User: The target is a glutaredoxin domain-containing protein from Clostridium botulinum: MIKVIGKENCPKCYITKKRLTDNEINFQYIDFEKDLNEKEQNEYISIARKQGQMALPLLFKNNTLVKTEDIL

The starting binder is a nanobody: QVQLQESGGGSVQAGGSLTLSCAASGYTSDTFRMGWFRQAPGKENEGVAAINLIIGIATYADSVKGRFTISRDNAKDTVYLRMNSLKPEDTAIYYCASFNGPDFKPSGNAYWGQGTQVTVSS

The two are predicted to dock like this:
């Protein structure tokens, strides 16, 4: 199951959702600012930095951070 | 078709311990949080503990911090609530929930179990 962490006013987040939808890939969208508390936000940032990712969206497959290209 | 099944409720003396479990069956792909809410007679439903299923971060109500621990079996859609140092005021029906939204504020889709009674006598 794919989880997409994104936010409002994020063009890449919108594009990613559209690409997943167009390819009929089921996903849950989680809003970084509205759906997560501060401790969770900090943990996601830490996970992203360790993998060299500096921007939203973040995609998770089986609780593992993945790139969009790896699931298309 | 998500179904949540609570177990582990019962009666204990004050100071005692109980562990509740909640097994999810069916597909829960549209929620990322599981947790426990409780309702005592004459009181409103209140959040107790919840865990983010992706990253494992837990949140607790102030009234149970240091006494209760929520955990998840990494291989299963099952969460546990270990309740230590129980007090009579912990007496309530405990409901498992699968939900979104921060802390204890369900938003969008939410799924609820039927509840399990916990009774703590002095």
């Amino acid at each position: 199951m794919i989880k997409v962490i994104g936010k409002e006013n994020c063009p890449k987040c919108y594009i990613t959702k559209k690409r997943l939808t167009d390819n009929e890939i089921n996903f849950q969208y989680i809003d970084f600012e509205k759906d997560l508390n501060e401790k969770e936000q900090n943990e996601y940032i830490s996970i992203a930095r360790k993998q060299g990712q500096m921007a939203l969206p973040l995609l998770f497959k089986n609780n593992t951070l993945v790139k969009t290209e790896d699931i298309l | 078709q998500v179904q949540l099944q609570e177990s582990g409720g019962g009666s204990v003396q004050a100071g005692g311990s109980l562990t509740l479990s909640c097994a999810a069956s069916g597909y829960t792909s549209d929620t990322f949080r599981m947790g426990w809410f409780r309702q005592a007679p004459g009181k409103e439903n209140e959040g107790v503990a919840a865990i983010n299923l992706i990253i494992g971060i837990a949140t607790y109500a102030d009234s149970v911090k240091g006494r209760f621990t929520i955990s998840r079996d990494n291989a299963k859609d099952t969460v546990y609530l270990r309740m230590n140092s129980l007090k009579p005021e912990d007496t309530a029906i405990y409901y498992c929930a699968s939900f979104n939204g921060p802390d204890f504020k369900p938003s969008g889709n939410a799924y609820w179990g039927q509840g399990t009674q916990v009774t703590v006598s002095s």

Where do they meet?

Expert: The site spans the target's strand residues Lys3, Gln28 to Ile30 and Phe60, its loop residues Glu33 to Asn37 and Asn63, and a helix bearing Lys39, Glu40, Glu43, Tyr44 and Ile47. Numbering is sequential along each chain, without an antibody scheme. All structures and effects on binding here are computed, not measured.

User: The starting nanobody is the first template, the design to beat. Its Asn52 hydrogen-bonds to and rests against target Glu40, and its Gly101 grazes target Asp35. Will the target be bound less tightly after N52H+G101I?

Expert: Yes, far less tightly, by prediction, so the template stays. No reliable bound arrangement emerges. Either larger side chain might crowd the interface, but their effects cannot be separated.

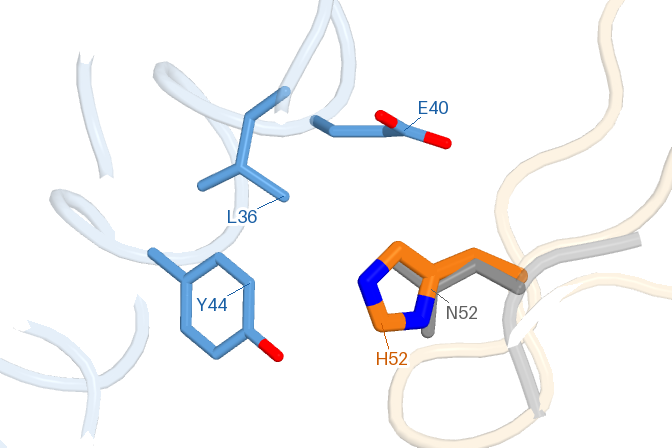
N52H beside target Leu36, Glu40 and Tyr44, with the old side chain gray, the new one orange and target residues blue. These views use one predicted model apiece and draw its polar contacts as dashes; a bond that most other predictions lack is treated as absent in the text.

User: Binder Ile55 lies against target Glu40, Glu43 and Tyr44, while binder Asp103 hydrogen-bonds to target Asn37. Would the I55V+D103N variant bind less well than the template?

Expert: No, it is predicted to bind about as well, and is not kept. Val55 meets target Glu43, Tyr44 and Ile47, while Asn103 only brushes Asn37. A new backbone hydrogen bond from binder Leu53 to target Asn63 may offset the losses.

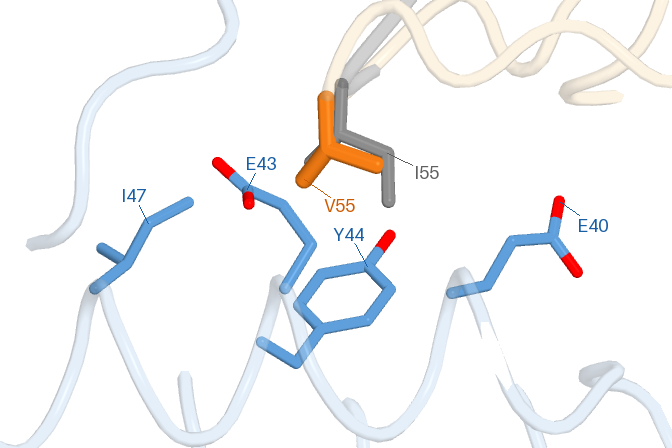
I55V with target Glu40, Glu43, Tyr44 and Ile47.

User: Take binder Gly101, skimming target Asp35, and binder Asp103, bonded to target Asn37. If G101F+D103P were the only difference, would binding remain the same?

Expert: No, it is expected to decrease. Neither new residue holds a target contact, and binder Phe32 and Pro102 both come away from Asp35. Replacing a flexible glycine while adding a rigid proline may reshape CDR3.

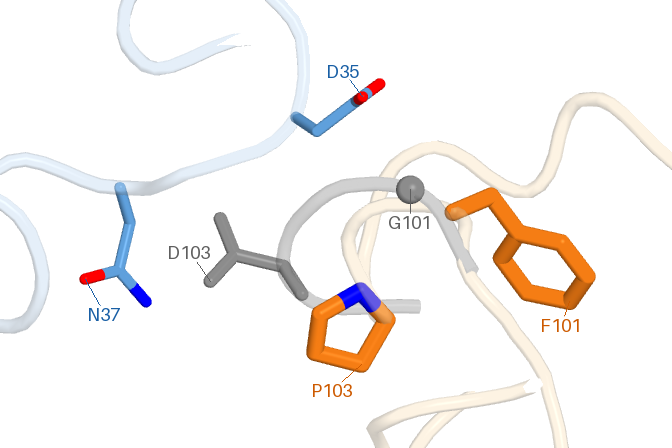
G101F+D103P near target Asp35 and Asn37.

User: Binder Ser29 touches target Met1 and bonds through its backbone to target Lys3. Binder Pro102 sits on target Asp35 and Leu36. Is S29K+P102K beneficial, detrimental or neutral?

Expert: Beneficial in the predictions, and it becomes the template. Lys29 keeps only faint contact, but Lys102 stretches along target Lys34 to Asn37 and hydrogen-bonds to the backbone of Glu33. A long side chain ending in a hydrogen-bond donor plausibly suits this loop, though neither substitution is tested alone.

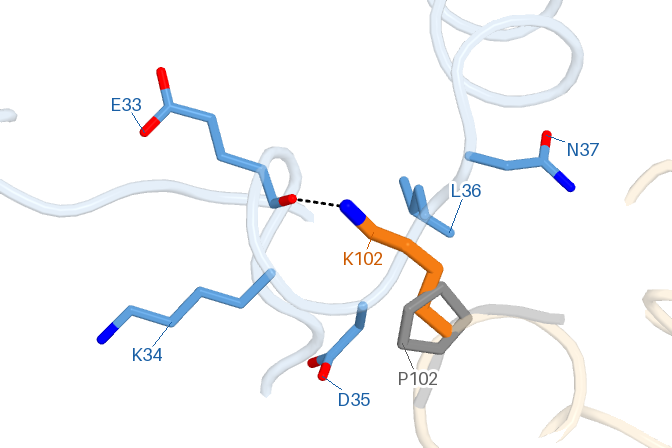
P102K alongside the target loop from Glu33 to Asn37.

User: Binder Lys29 hardly reaches target Met1 and Lys3, and binder Phe32 nestles against target Ile30 and Leu36. Were the binder to carry K29S+F32H, how would it fare?

Expert: Likely far worse than the template. Ser29 recovers its original contacts, but His32 holds only Ile30. The smaller, more polar ring probably covers this hydrophobic patch poorly, although the reversion may also contribute.

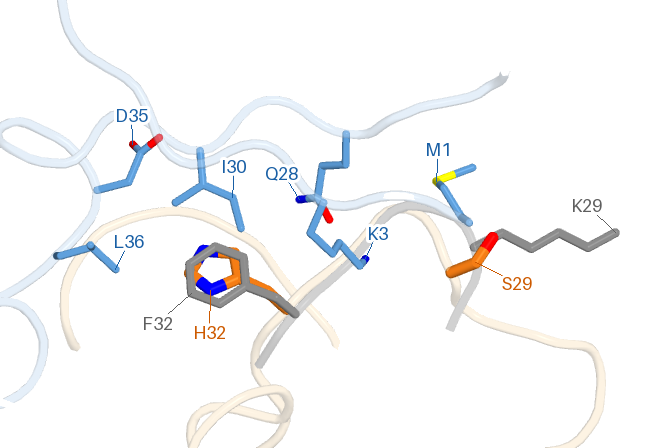
K29S+F32H with target Met1, Lys3, Ile30 and Leu36.

User: Binder Thr31 makes a backbone hydrogen bond to target Lys3, and binder Asn52 still bonds to target Glu40. Will the target be bound less tightly after T31G+N52D?

Expert: No, more tightly, as modelled, making this the new template. Gly31 just grazes target Gln28. Asp52 leans on target Tyr44 and hydrogen-bonds to it, despite sitting near the like charge of Glu40. That bond may outweigh the repulsion, or glycine may let CDR1 settle more comfortably.

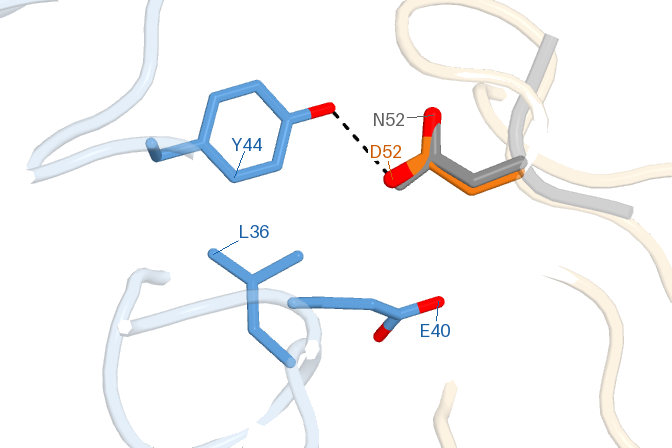
N52D among target Leu36, Glu40 and Tyr44.

User: Binder Leu53 bonds through its backbone to target Asn63, while binder Ser107 has no lasting contact. Would L53Y+S107G bind less well than the template?

Expert: Yes, far less well in the predictions, with no dependable pose to inspect. Tyrosine might be too bulky for this spot in CDR2, or glycine might loosen CDR3.

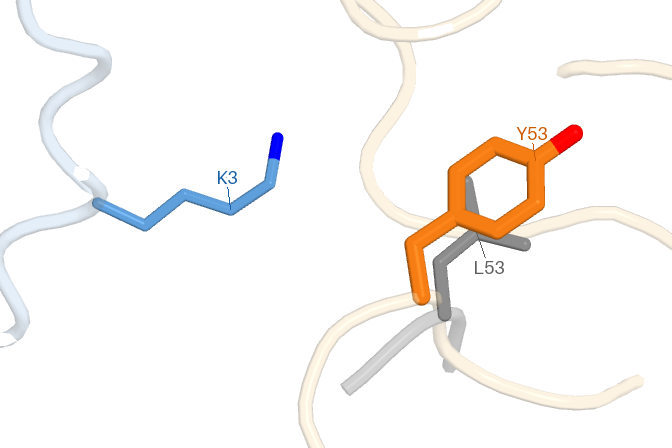
L53Y near target Lys3.

User: Binder Asp30 has a backbone hydrogen bond to target Gln28. Binder Lys102 runs along the target loop, bonding to the backbones of Glu33 and Asp35. With only D30S+K102D changed, would binding remain the same?

Expert: No, predicted binding decreases. Ser30 scarcely meets Gln28, and Asp102 only skims target Lys34, Asp35 and Asn37. Contacts gained by binder Phe32, Asp52 and Asp103 do not compensate. Aspartate is probably too short to replace lysine, and its charge may clash with the loop's acidic residues.

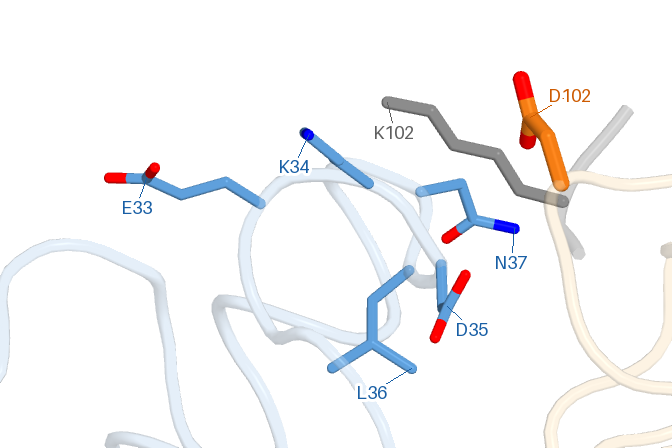
K102D beside target Glu33 to Asn37.

User: Binder Tyr27 makes no stable contact, and binder Ile55 rests on target Glu40, Glu43 and Tyr44. Which label fits Y27M+I55L: beneficial, detrimental or neutral?

Expert: Detrimental, by prediction. Met27 stays off the target, and Leu55 meets target Glu43, Tyr44 and Ile47. Valine has those same partners in a neutral variant, so the contacts do not explain the decline. Leucine's shape or an internal role for Tyr27 could matter.

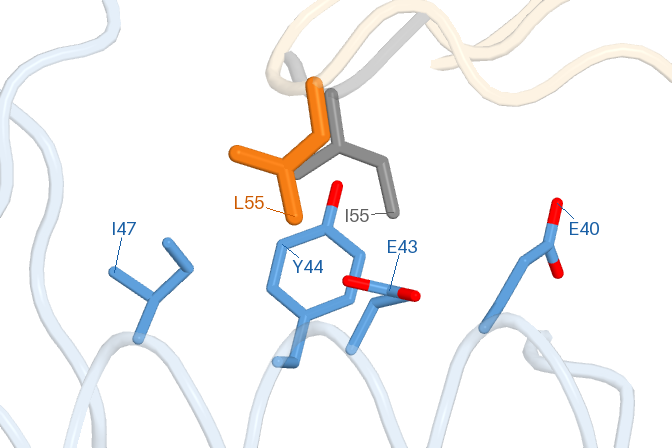
I55L with target Glu40, Glu43, Tyr44 and Ile47.

User: Binder Ile57 lies across target Lys39, Glu40 and Glu43, and binder Leu53 has its backbone bond to target Asn63. How would a binder carrying L53Y+I57T fare?

Expert: Likely far worse than the template. Tyr53 keeps the bond, but the smaller, polar Thr57 loses Glu43. Binder Ile54 leaves target Asn63, and binder Ile55 trades target Glu40 for Ile47, suggesting that CDR2 shifts. Both steps with Tyr53 do badly, though neither isolates it.

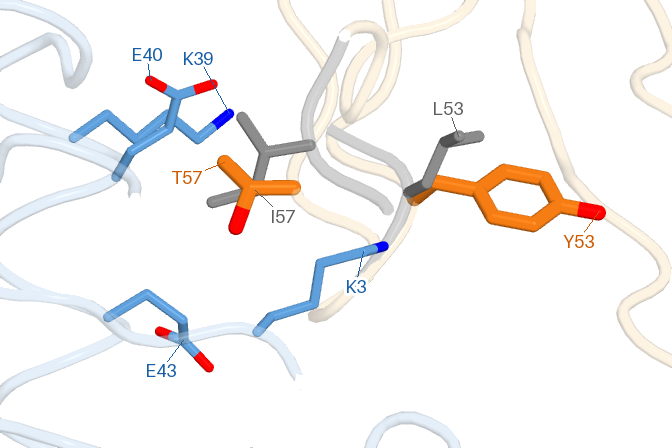
L53Y+I57T with target Lys3, Lys39, Glu40 and Glu43.

User: Binder Gly31 brushes target Gln28. Binder Arg33 forms a salt bridge with target Glu40 and a hydrogen bond to the backbone of target Asp35. Will the target be bound less tightly after G31D+R33E?

Expert: Yes, far less tightly, according to the predictions, which yield no convincing complex. Reversing the charge at position 33 would put a carboxylate near two acidic target residues and remove a hydrogen-bond donor. That is a likely cause, and binder Asp31 adds further negative charge.

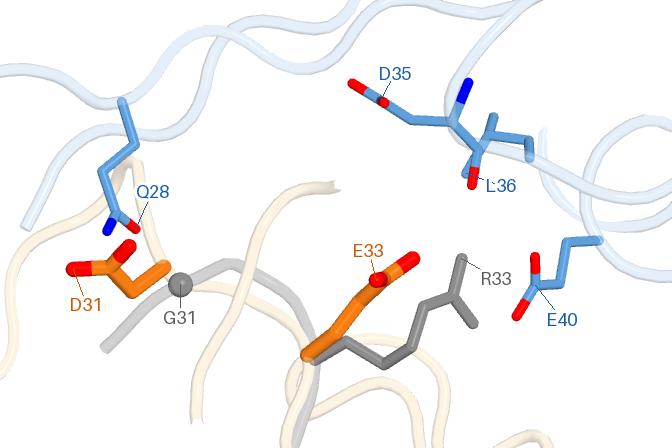
G31D+R33E laid onto the template's pose, with target Gln28, Asp35, Leu36 and Glu40.

User: Neither Phe99 nor Phe104 of the binder touches the target consistently. Would the F99Y+F104L variant bind less well?

Expert: No, it is predicted to bind better and takes over as the template. Tyr99 and Leu104 also lack steady contacts, but binder Phe32 regains target Asp35, and binder Asp103 again hydrogen-bonds to target Asn37. The benefit may be indirect, through the way CDR3 folds and presents neighboring residues.

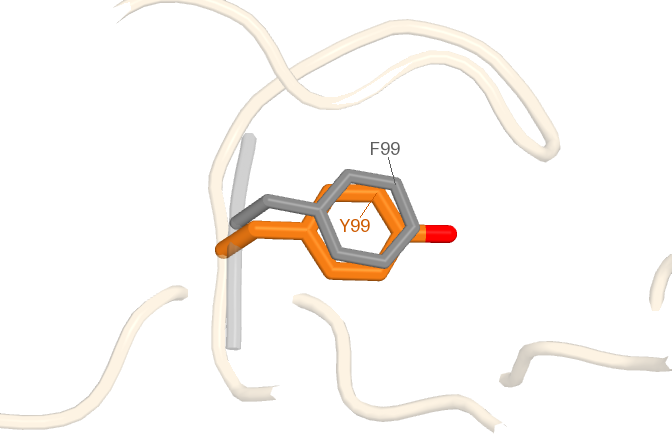
F99Y, with no target residue close enough to be drawn.

User: Binder Phe32 now covers target Ile30, Asp35 and Leu36, while binder Arg33 holds target Glu40 and the Asp35 backbone. If F32Y+R33K were the only difference, would binding remain the same?

Expert: No, computed binding falls sharply. Tyr32 keeps the ring's contacts and bonds to the Asp35 backbone, while Lys33 retains only the salt bridge. Lysine may be unable to span both partners as arginine's broad guanidinium does, or burying the tyrosine hydroxyl may be costly.

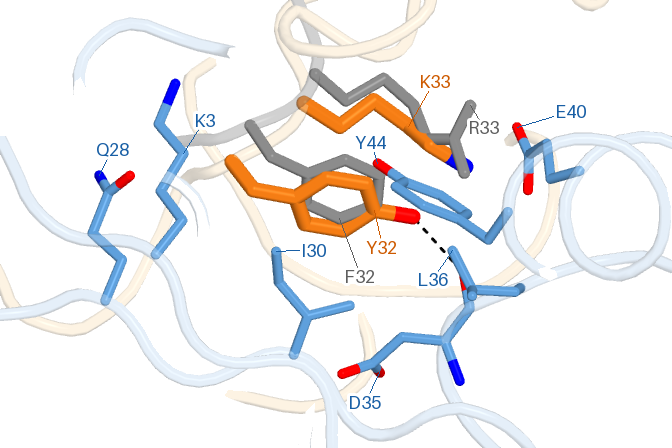
F32Y+R33K with target Ile30, Asp35, Leu36 and Glu40.

User: Binder Gly101 lightly touches target Asp35. Binder Lys102 rests on target Leu36 and Asn37 and bonds to the Glu33 backbone. Is G101L+K102L beneficial, detrimental or neutral?

Expert: Strongly detrimental, as modelled. Leu101 adds no real contact, and Leu102 keeps the packing but has no side-chain donor for Glu33. Binder Asn100 also loses its hydrogen bond to the backbone of target Tyr29, so bulk at position 101 may be distorting CDR3.

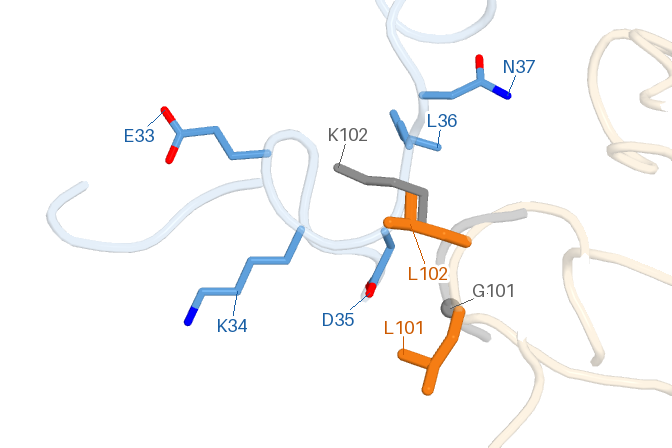
G101L+K102L along target Glu33 to Asn37.

User: Binder Ile57 contacts target Lys39, Glu40 and Glu43, and binder Asn100 has that bond to target Tyr29. Were the binder to carry I57P+N100D, how would it fare?

Expert: Likely far worse than the template, and no trustworthy pose results. Proline could bend the binder's backbone where it faces the helix, while aspartate lacks the amide with which asparagine donates hydrogen bonds. Either might be responsible.

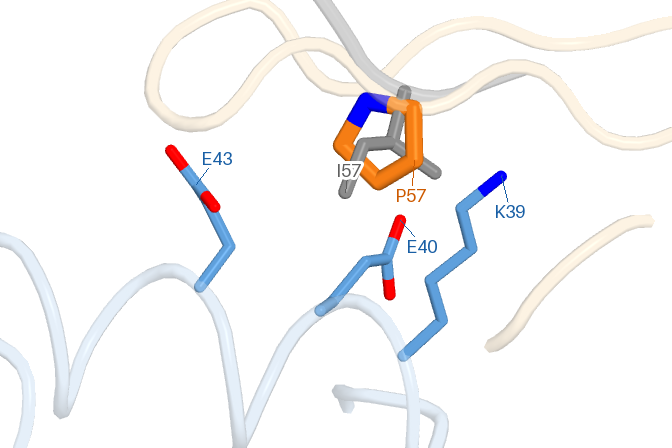
I57P laid onto the template's pose, with target Lys39, Glu40 and Glu43.

User: Binder Lys102 engages target Glu33, Leu36 and Asn37, and binder Ser107 now grazes target Asp35. Will the target be bound less tightly after K102R+S107R?

Expert: No, about equally tightly by prediction, so the template stands. Arg102 bonds to the backbones of Glu33 and Leu36 and lies against Asn37, apparently filling lysine's role. Arg107 forms a salt bridge with Asp35 but presses against the positive target Lys34, so attraction and repulsion may cancel.

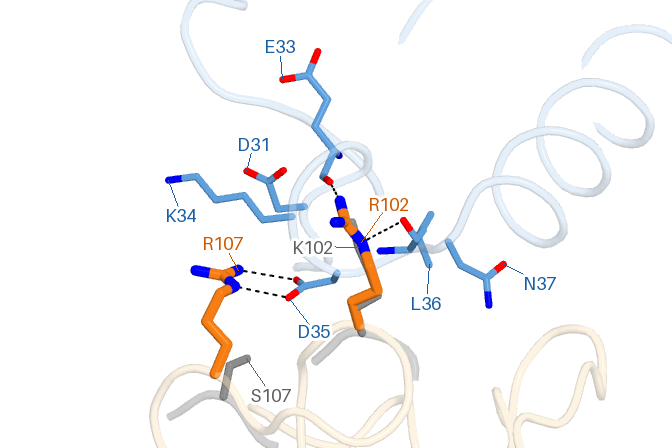
K102R+S107R with target Asp31 and Glu33 to Asn37.

User: Binder Gly101 still skims target Asp35, and binder Asp103 hydrogen-bonds to target Asn37. Would G101D+D103Y bind less well than the template?

Expert: Yes, it is expected to bind far less well. Neither replacement stays on the target, binder Phe32 loses Asp35, and binder Asn100 loses target Tyr29. Every variant replacing Gly101 does worse, which suggests a need for glycine's small size or flexibility, though each carries a second substitution.

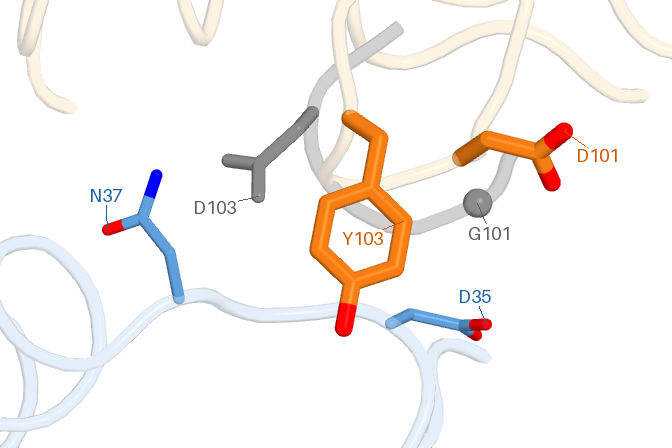
G101D+D103Y near target Asp35 and Asn37.

User: Binder Gly31 just reaches target Gln28, and binder Phe32 sits against target Ile30, Asp35 and Leu36. With G31N+F32L as the only difference, would binding remain the same?

Expert: No, a large decrease is predicted. Asn31 only brushes target Lys3 and Gln28, and Leu32 keeps Ile30 alone. Binder Leu53 loses its bond to target Asn63, while binder Asn100 switches from target Tyr29 to Gln28. Like histidine, leucine seems too small to span the patch, although losing Gly31 may also hurt.

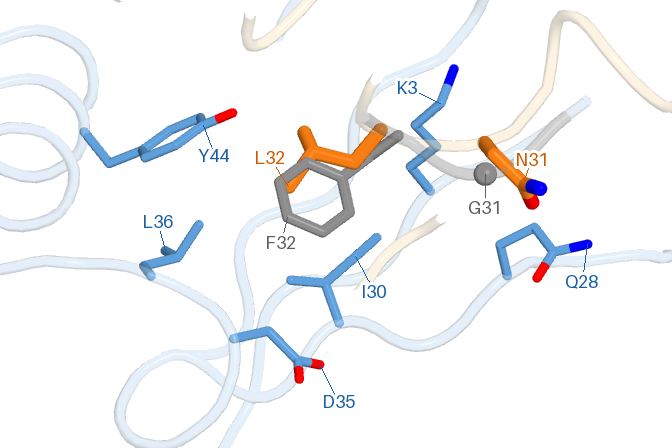
G31N+F32L with target Lys3, Gln28, Ile30, Asp35 and Leu36.

User: Which design comes out best overall?

Expert: The template carrying S29K+T31G+N52D+F99Y+P102K+F104L, which has a confidently modelled interface and is predicted to bind far better than the start: QVQLQESGGGSVQAGGSLTLSCAASGYTKDGFRMGWFRQAPGKENEGVAAIDLIIGIATYADSVKGRFTISRDNAKDTVYLRMNSLKPEDTAIYYCASYNGKDLKPSGNAYWGQGTQVTVSS

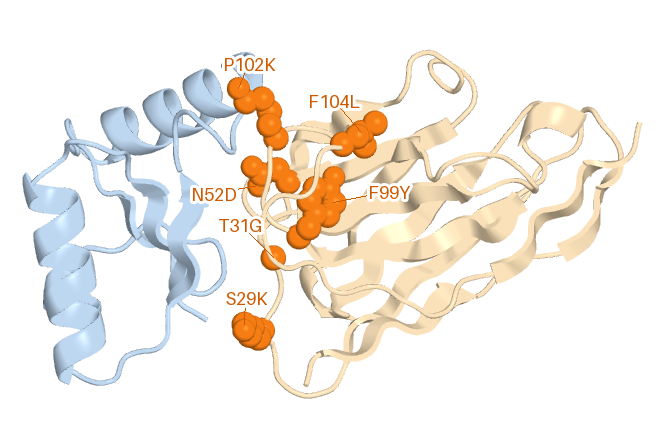
The whole final complex, with the target pale blue, the binder pale orange and side chains that differ from the start as orange spheres.

User: What does this target want from a binder?

Expert: The substitutions come in pairs, so preferences at single positions are inferences. In CDR1, the predictions favor Phe32 over target Ile30 and Leu36, with Arg33 linking target Glu40 and the Asp35 backbone. In CDR2, they favor Asp52 bonded to target Tyr44, Leu53 with its backbone at target Asn63, and branched hydrophobic side chains: Ile54 by target Phe60, and Ile55 and Ile57 along the helix. Valine appears tolerated at position 55.

In CDR3, they favor a long, positive hydrogen-bond donor at position 102, lysine or arginine, reaching the backbone of target Glu33. Binder Asn100 and Asp103 supply hydrogen bonds to target Tyr29 and Asn37. Binder Gly31, Gly101 and the Tyr99 and Leu104 pair may help by shaping the loops.

The predictions argue against variants that replace binder Phe32 or Arg33, even conservatively, or give position 101 a side chain. They also disfavor those with tyrosine at 53, threonine or proline at 57, or aspartate or leucine at 102.